# Ranking nanobody variants against a Pseudomonas DUF1652 protein

The target is a DUF1652 domain-containing protein from Pseudomonas, and the sequence used here may represent just one domain of it.

Target sequence: MYSKPELQRVLETAFLPSKCECVISANDSFSVKLTNAESGEIELYVTGMPLSDLSSSRSIAHLVLSLREQRDLMAKMELSMRRLA

Starting nanobody (VHH) sequence: QVQLVESGGGVVQPGRSLRLSCAASGFTFSIYRMGWYRQAPGKQRELVARIHVEIGDTNYADSVKGRFTISRDNSKNTMYLQMNSLKPEDTAVYYCAAMLQYGLGTVSGHWGQGTQVTVSS

Predicted complex (target, then binder):
Amino acid sequence: MYSKPELQRVLETAFLPSKCECVISANDSFSVKLTNAESGEIELYVTGMPLSDLSSSRSIAHLVLSLREQRDLMAKMELSMRRLA
Amino acid sequence: QVQLVESGGGVVQPGRSLRLSCAASGFTFSIYRMGWYRQAPGKQRELVARIHVEIGDTNYADSVKGRFTISRDNSKNTMYLQMNSLKPEDTAVYYCAAMLQYGLGTVSGHWGQGTQVTVSS
Repeated sequence: MYSKPELQRVLETAFLPSKCECVISANDSFSVKLTNAESGEIELYVTGMPLSDLSSSRSIAHLVLSLREQRDLMAKMELSMRRLA
Repeated sequence: QVQLVESGGGVVQPGRSLRLSCAASGFTFSIYRMGWYRQAPGKQRELVARIHVEIGDTNYADSVKGRFTISRDNSKNTMYLQMNSLKPEDTAVYYCAAMLQYGLGTVSGHWGQGTQVTVSS
């Protein structure tokens, strides 16, 4: 079973080379902020996620995949907005 | 219905200032990011400035750094663009844009109708 510092470390490592800041709140929620290491731009910011998503290796793996998918979606929307005339 | 309404455009002489406003309404989820884009005649639409709503981080096009400032009043869902030291090259239609995030898996983009800024001697 992971401690809160171990869970934070696992998530932060999963997104390298992007900077990942994971904050676990006292109200059983957490947030993730991903920042591009080269540009310094925010790639993703999600708040209010249930701490139960961090309860096992399997749930952490699903969360990481979901966050990567959300990051890709945000990047695609950004490109779409820049192309609209 | 999400609405973005721009105001504050006009005709000004070079070196003067304008302040654009964008009022956002008609949504039930948080605005993730807002920004200003501009399009001059015969040119592609370009990003001018953007702000991440919750975090407050800002990004600017190189051509406006030091002259333009994006800001937001969280209590009013209103974004501003302060445009100082205006140049003829800043002449364009300025568009407010917003990106909304609806939990994991969804995002949507929205545009205002634009406001004309004309800088001429």

The site spans a helical face of the target, including Gln70, Met74, Met77, Glu78 and Met81, and a neighbouring loop and strand carrying Glu41, Ile42, Tyr45 and Val46. Residues are numbered sequentially along each chain, without an antibody numbering scheme.

All structures and binding outcomes here are computed predictions, not measurements. Each design makes one mutation in the baseline, the best nanobody so far, which at first is the starting sequence.

## Methionine in place of Gln101

Gln101, in the binder's CDR3 loop, hydrogen-bonds to target Gln70 and to the backbone of target Tyr45. Methionine here is predicted to improve binding, and this design becomes the baseline.

Met101 rests against target Gln70 and Met74. Elsewhere, the backbone of binder Thr106 gains a hydrogen bond to target Gln70, while binder Ile55 loses contact with target Lys33. Flexible, nonpolar packing seems to be worth more at this position than glutamine's hydrogen bonds.

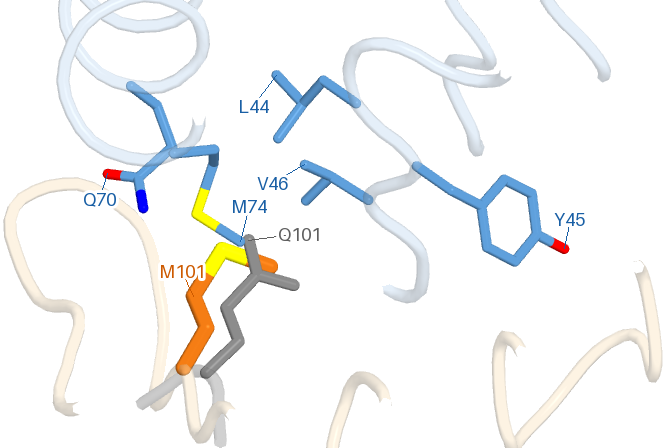
Methionine (orange) in place of Gln101 (gray), with target residues including Tyr45, Gln70 and Met74 in blue. Here and below, any dashes link polar atoms that lie close in one sampled model; the text counts only contacts that most of the models share.

## Phenylalanine in place of Gly105

Gly105, in CDR3, uses its backbone to hydrogen-bond to target Gln70. With phenylalanine here, the design ranks far lower, and the baseline stands.

No reliable bound arrangement is predicted, so contacts cannot explain the result. The loop may depend on glycine's small size or backbone freedom.

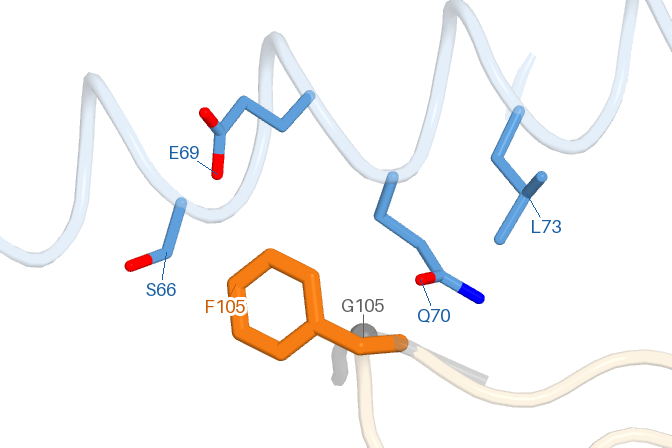
Phenylalanine in place of Gly105, with target Ser66, Glu69, Gln70 and Leu73.

## Phenylalanine in place of Met101

The baseline's Met101 lies against target Gln70 and Met74. Phenylalanine in its place scores far below the baseline, so methionine stays.

The ring touches the same target residues, so the contacts alone do not account for the drop. Shape probably matters as well as hydrophobicity: a rigid ring cannot adapt to a surface as methionine can.

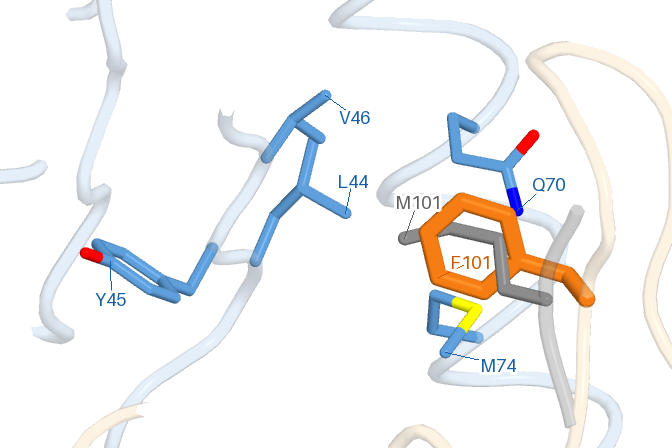
Phenylalanine in place of Met101, with target Tyr45, Val46, Gln70 and Met74.

## Asparagine in place of Arg33

Arg33, in the binder's CDR1, forms a salt bridge with target Glu78. Asparagine here is predicted to impair binding greatly and is not kept.

The variant cannot be placed on the target with confidence. A short, neutral amide cannot form the salt bridge, which is a plausible cause.

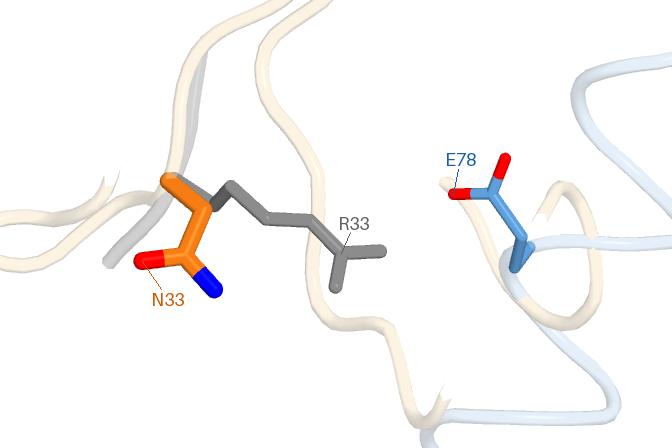
Asparagine in place of Arg33, overlaid on the baseline's pose, with target Glu78.

## Leucine in place of Ile55

Ile55, in the binder's CDR2, sits against target Ile42 and Tyr45. The leucine design ranks higher and is carried forward as the baseline.

Leu55 keeps those contacts and also reaches target Lys33. Leucine is the same size as isoleucine but branches farther from the backbone, which may fit this loop and strand surface more closely.

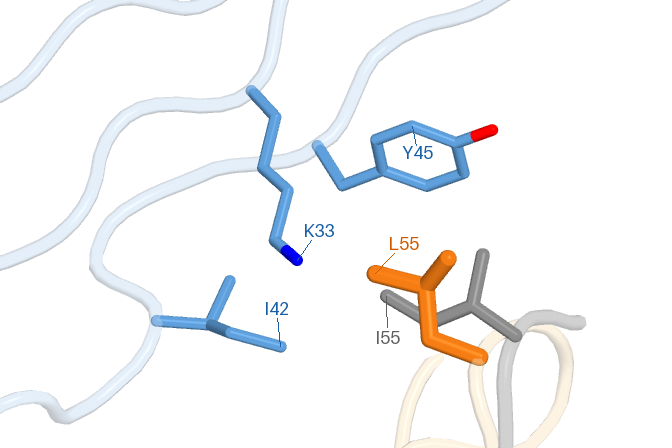
Leucine in place of Ile55, with target Lys33, Ile42 and Tyr45.

## Serine in place of Gly103

Gly103, in CDR3, only grazes target Gln70. With serine, the design scores about level with the baseline, which keeps its glycine.

Ser103 makes similarly faint contact, so its hydroxyl appears to add nothing to the interface.

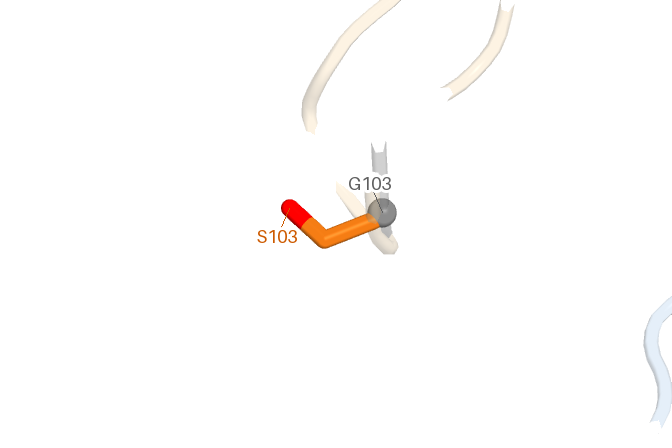
Serine in place of Gly103, with no target residue near enough to show.

## Alanine in place of Gly109

Gly109, in CDR3, makes only marginal contact with target Met77. The alanine design scores above the baseline and replaces it.

Ala109 nestles against target Met77 and Met81, although binder Tyr37 loses its contact with target Arg82. The added methyl group probably fills a small hydrophobic space between methionines one helical turn apart.

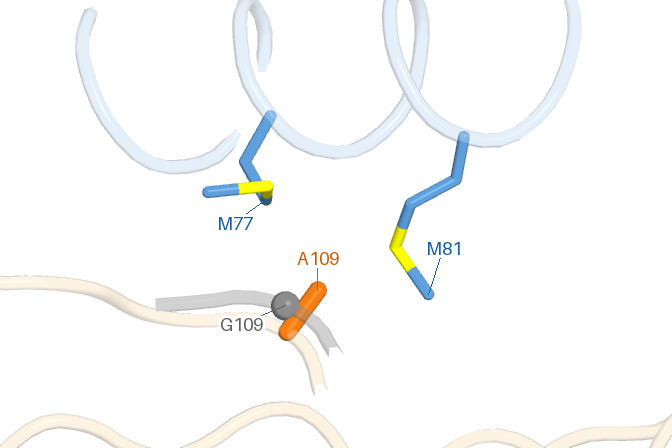
Alanine in place of Gly109, with target Met77 and Met81.

## Threonine in place of Gly103

In the new baseline, binder Gly103 still just brushes target Gln70. Threonine leaves predicted binding essentially unchanged and is not adopted.

Thr103 engages the target no more than glycine does. Together with serine, it suggests a peripheral position that tolerates small polar side chains without benefiting from them.

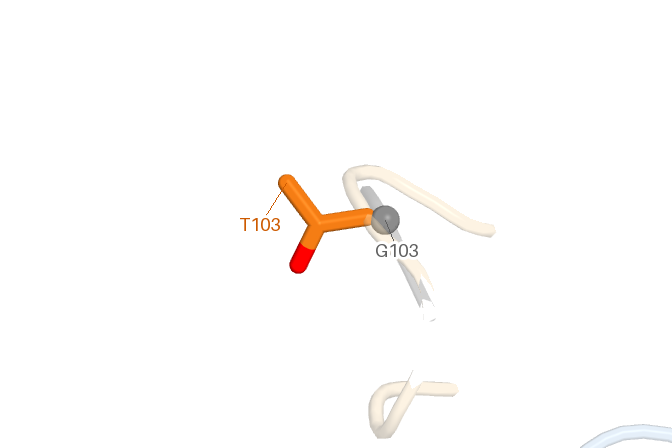
Threonine in place of Gly103, with no target residue close enough to draw.

## Phenylalanine in place of Gly105, alongside Leu55 and Ala109

This mutation now enters a baseline carrying Leu55 and Ala109, in which the Gly105 backbone still bonds to target Gln70. The design ranks lower, and glycine remains.

Phe105 retains the backbone bond and touches target Ser66 and Glu69. However, binder Leu104 parts from target Leu67, binder Thr106 loses its bond to target Gln70, and binder Ala109 leaves target Met77. Accommodating the ring seems to cost the rest of CDR3 more than the new contacts return.

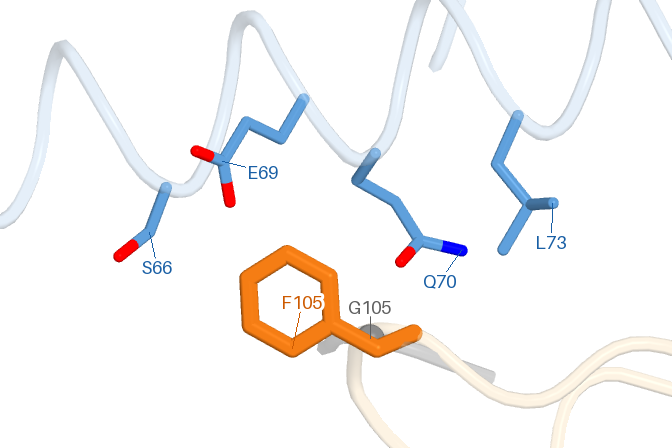
Phenylalanine in place of Gly105, shown with target Ser66, Glu69, Gln70 and Leu73.

## Tryptophan in place of Tyr32

Tyr32, in CDR1, lies against target Tyr45 and Met74 and hydrogen-bonds to the backbone of that tyrosine. Tryptophan is predicted to impair binding severely, so the baseline is unchanged.

Trp32 keeps the packing and spreads onto target Ile42, Glu43 and Leu44, and binder Arg33, Arg50 and Met99 also gain contacts. The hydrogen bond to target Tyr45 is gone, however. Its loss, or the strain of fitting a larger ring, may outweigh all the added contact.

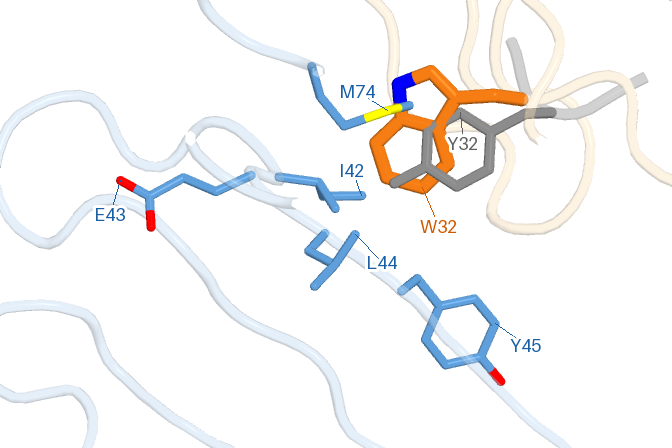
Tryptophan in place of Tyr32, with target Ile42, Glu43, Leu44, Tyr45 and Met74.

## Histidine in place of Arg33

Binder Arg33 pairs with the negative charge of target Glu78. The histidine design scores far below the baseline and is set aside.

His33 instead touches target Tyr45 and bonds to its backbone, while binder Tyr32 loses its hold on target Tyr45 and Met74. New polar links join binder Glu54, Asp57 and Met101 to target Tyr45, Lys33 and Thr47, respectively. This suggests a shifted pose whose new bonds do not make up for the salt bridge and the Tyr32 contacts.

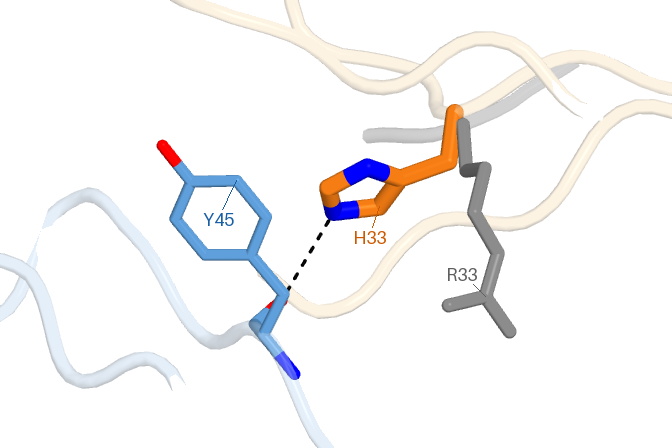
Histidine in place of Arg33, with target Tyr45 and the baseline binder overlaid on the variant's pose.

## Threonine in place of Arg50

Arg50, in CDR2, forms salt bridges with target Glu41 and Glu78, but also sits near the like charge of target Arg82. Threonine here ranks far lower, and arginine is retained.

The prediction gives no dependable complex to inspect. Presumably the attraction to the glutamates matters more than any repulsion from the target's arginine.

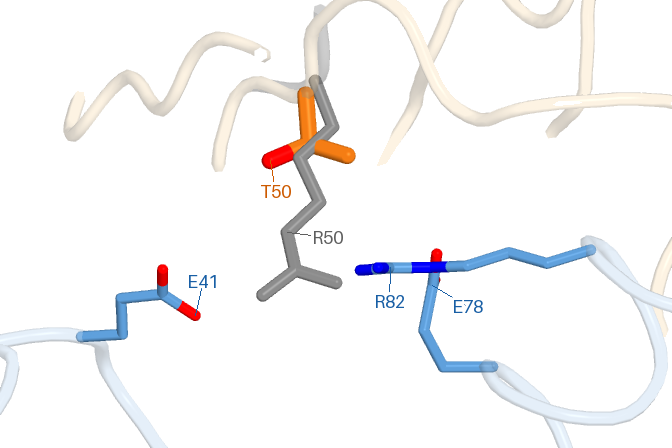
Threonine in place of Arg50, overlaid on the baseline's pose, with target Glu41, Glu78 and Arg82.

## Phenylalanine in place of Ala109

Binder Ala109 contacts target Met77 and Met81. A phenylalanine here is predicted to impair binding sharply, so alanine stays.

Phe109 meets the same methionines, but the backbone of binder Thr106 loses its bond to target Gln70. A space that suits a methyl group may be too tight for a ring, pushing the loop out of position.

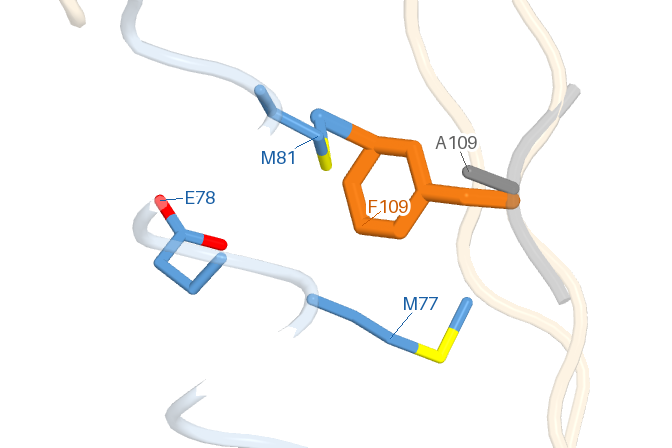
Phenylalanine in place of Ala109, with target Met77, Glu78 and Met81.

## Arginine in place of Met101

In the current baseline, Met101 touches target Val46, Gln70 and Met74. The arginine design ranks far lower and is not carried forward.

Arg101 only skims target Tyr45, Val46 and Gln70. Binder Leu104 comes away from target Leu67 and Gln70, and binder Thr106 loses its backbone bond. A long, charged side chain probably cannot settle into this largely nonpolar spot, and neighbouring contacts suffer with it.

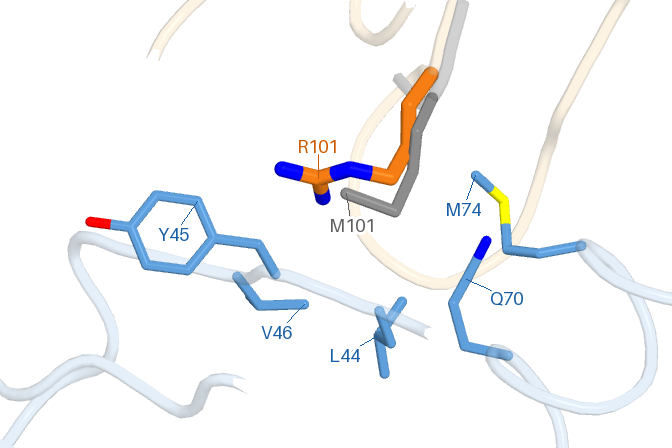
Arginine in place of Met101, with target Tyr45, Val46, Gln70 and Met74.

## Lysine in place of Arg33

Binder Arg33, the salt-bridge partner of target Glu78, becomes lysine. This design scores below the baseline, which keeps arginine.

The lysine preserves the salt bridge, and binder Tyr37 regains contact with target Arg82. The penalty is milder than with asparagine or histidine, suggesting that positive charge does part of the job. Arginine's longer reach and flat guanidinium group may supply the rest.

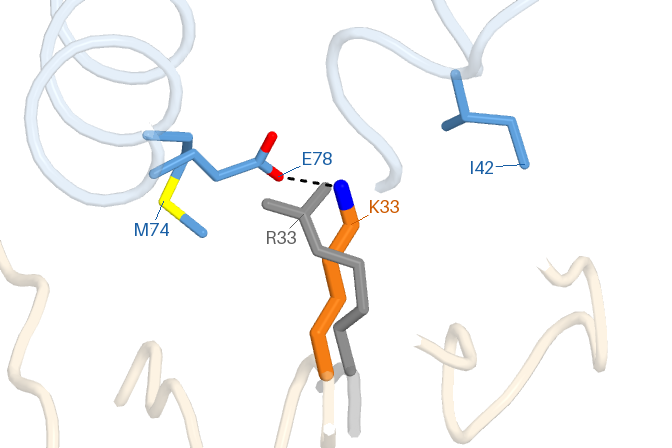
Lysine in place of Arg33, with target Ile42, Met74 and Glu78.

## Tyrosine in place of Thr106

Thr106, in CDR3, hydrogen-bonds through its backbone to target Gln70. The tyrosine design ranks about the same as the baseline, and threonine is kept.

Tyr106 lacks that bond and makes only glancing contact with target Gln70 and Leu73. The bond therefore seems dispensable, and its loss alone is unlikely to explain the other designs that lose it.

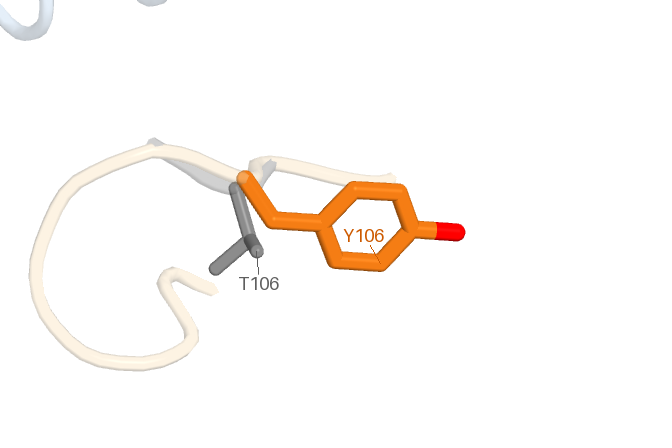
Tyrosine in place of Thr106, with no target residue near enough to appear.

## The highest-ranked design

The best design carries leucine in place of Ile55, methionine in place of Gln101 and alanine in place of Gly109. It ranks far higher than the starting nanobody, and its interface is predicted with confidence.

Final sequence: QVQLVESGGGVVQPGRSLRLSCAASGFTFSIYRMGWYRQAPGKQRELVARIHVELGDTNYADSVKGRFTISRDNSKNTMYLQMNSLKPEDTAVYYCAAMLMYGLGTVSAHWGQGTQVTVSS

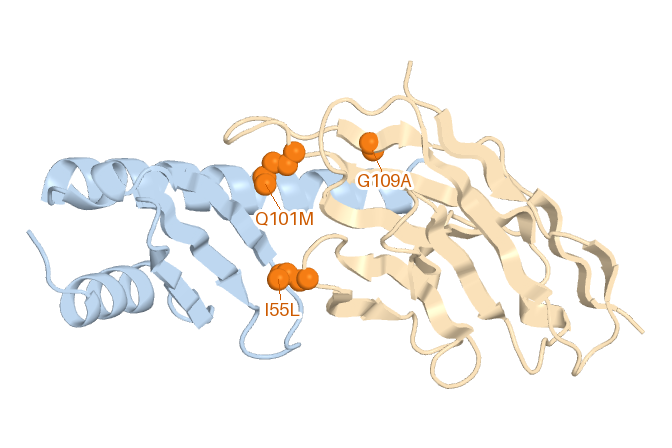
The whole final complex, with the target pale blue, the binder pale orange, and binder Leu55, Met101 and Ala109 as orange spheres.

## What this target wants from a binder

The predictions favor arginines facing the target's acidic residues: binder Arg33 against target Glu78, and binder Arg50 against target Glu41 and Glu78. Even lysine falls short at position 33. At binder position 32 they favor tyrosine over tryptophan, spanning target Tyr45 and Met74 while bonding to the strand's backbone.

Around these polar anchors, they favor nonpolar side chains of well-matched size and shape. In the binder, that means flexible methionine at 101 beside target Val46, Gln70 and Met74, small alanine at 109 against target Met77 and Met81, and leucine at 55 against target Lys33, Ile42 and Tyr45. Binder Met99, Leu104, Val107 and Trp111 cover more of the helix in the model, although no mutation tests their contribution.

The changes to avoid, according to the predictions, are removing the positive charge at binder position 33 or 50, placing arginine at 101, and introducing phenylalanine at 101, 105 or 109. Glycine is preferred at 105, while positions 103 and 106 appear indifferent to the substitutions tried. Across the series, a close fit and paired charges are better guides to predicted binding than added bulk or a longer list of contacts.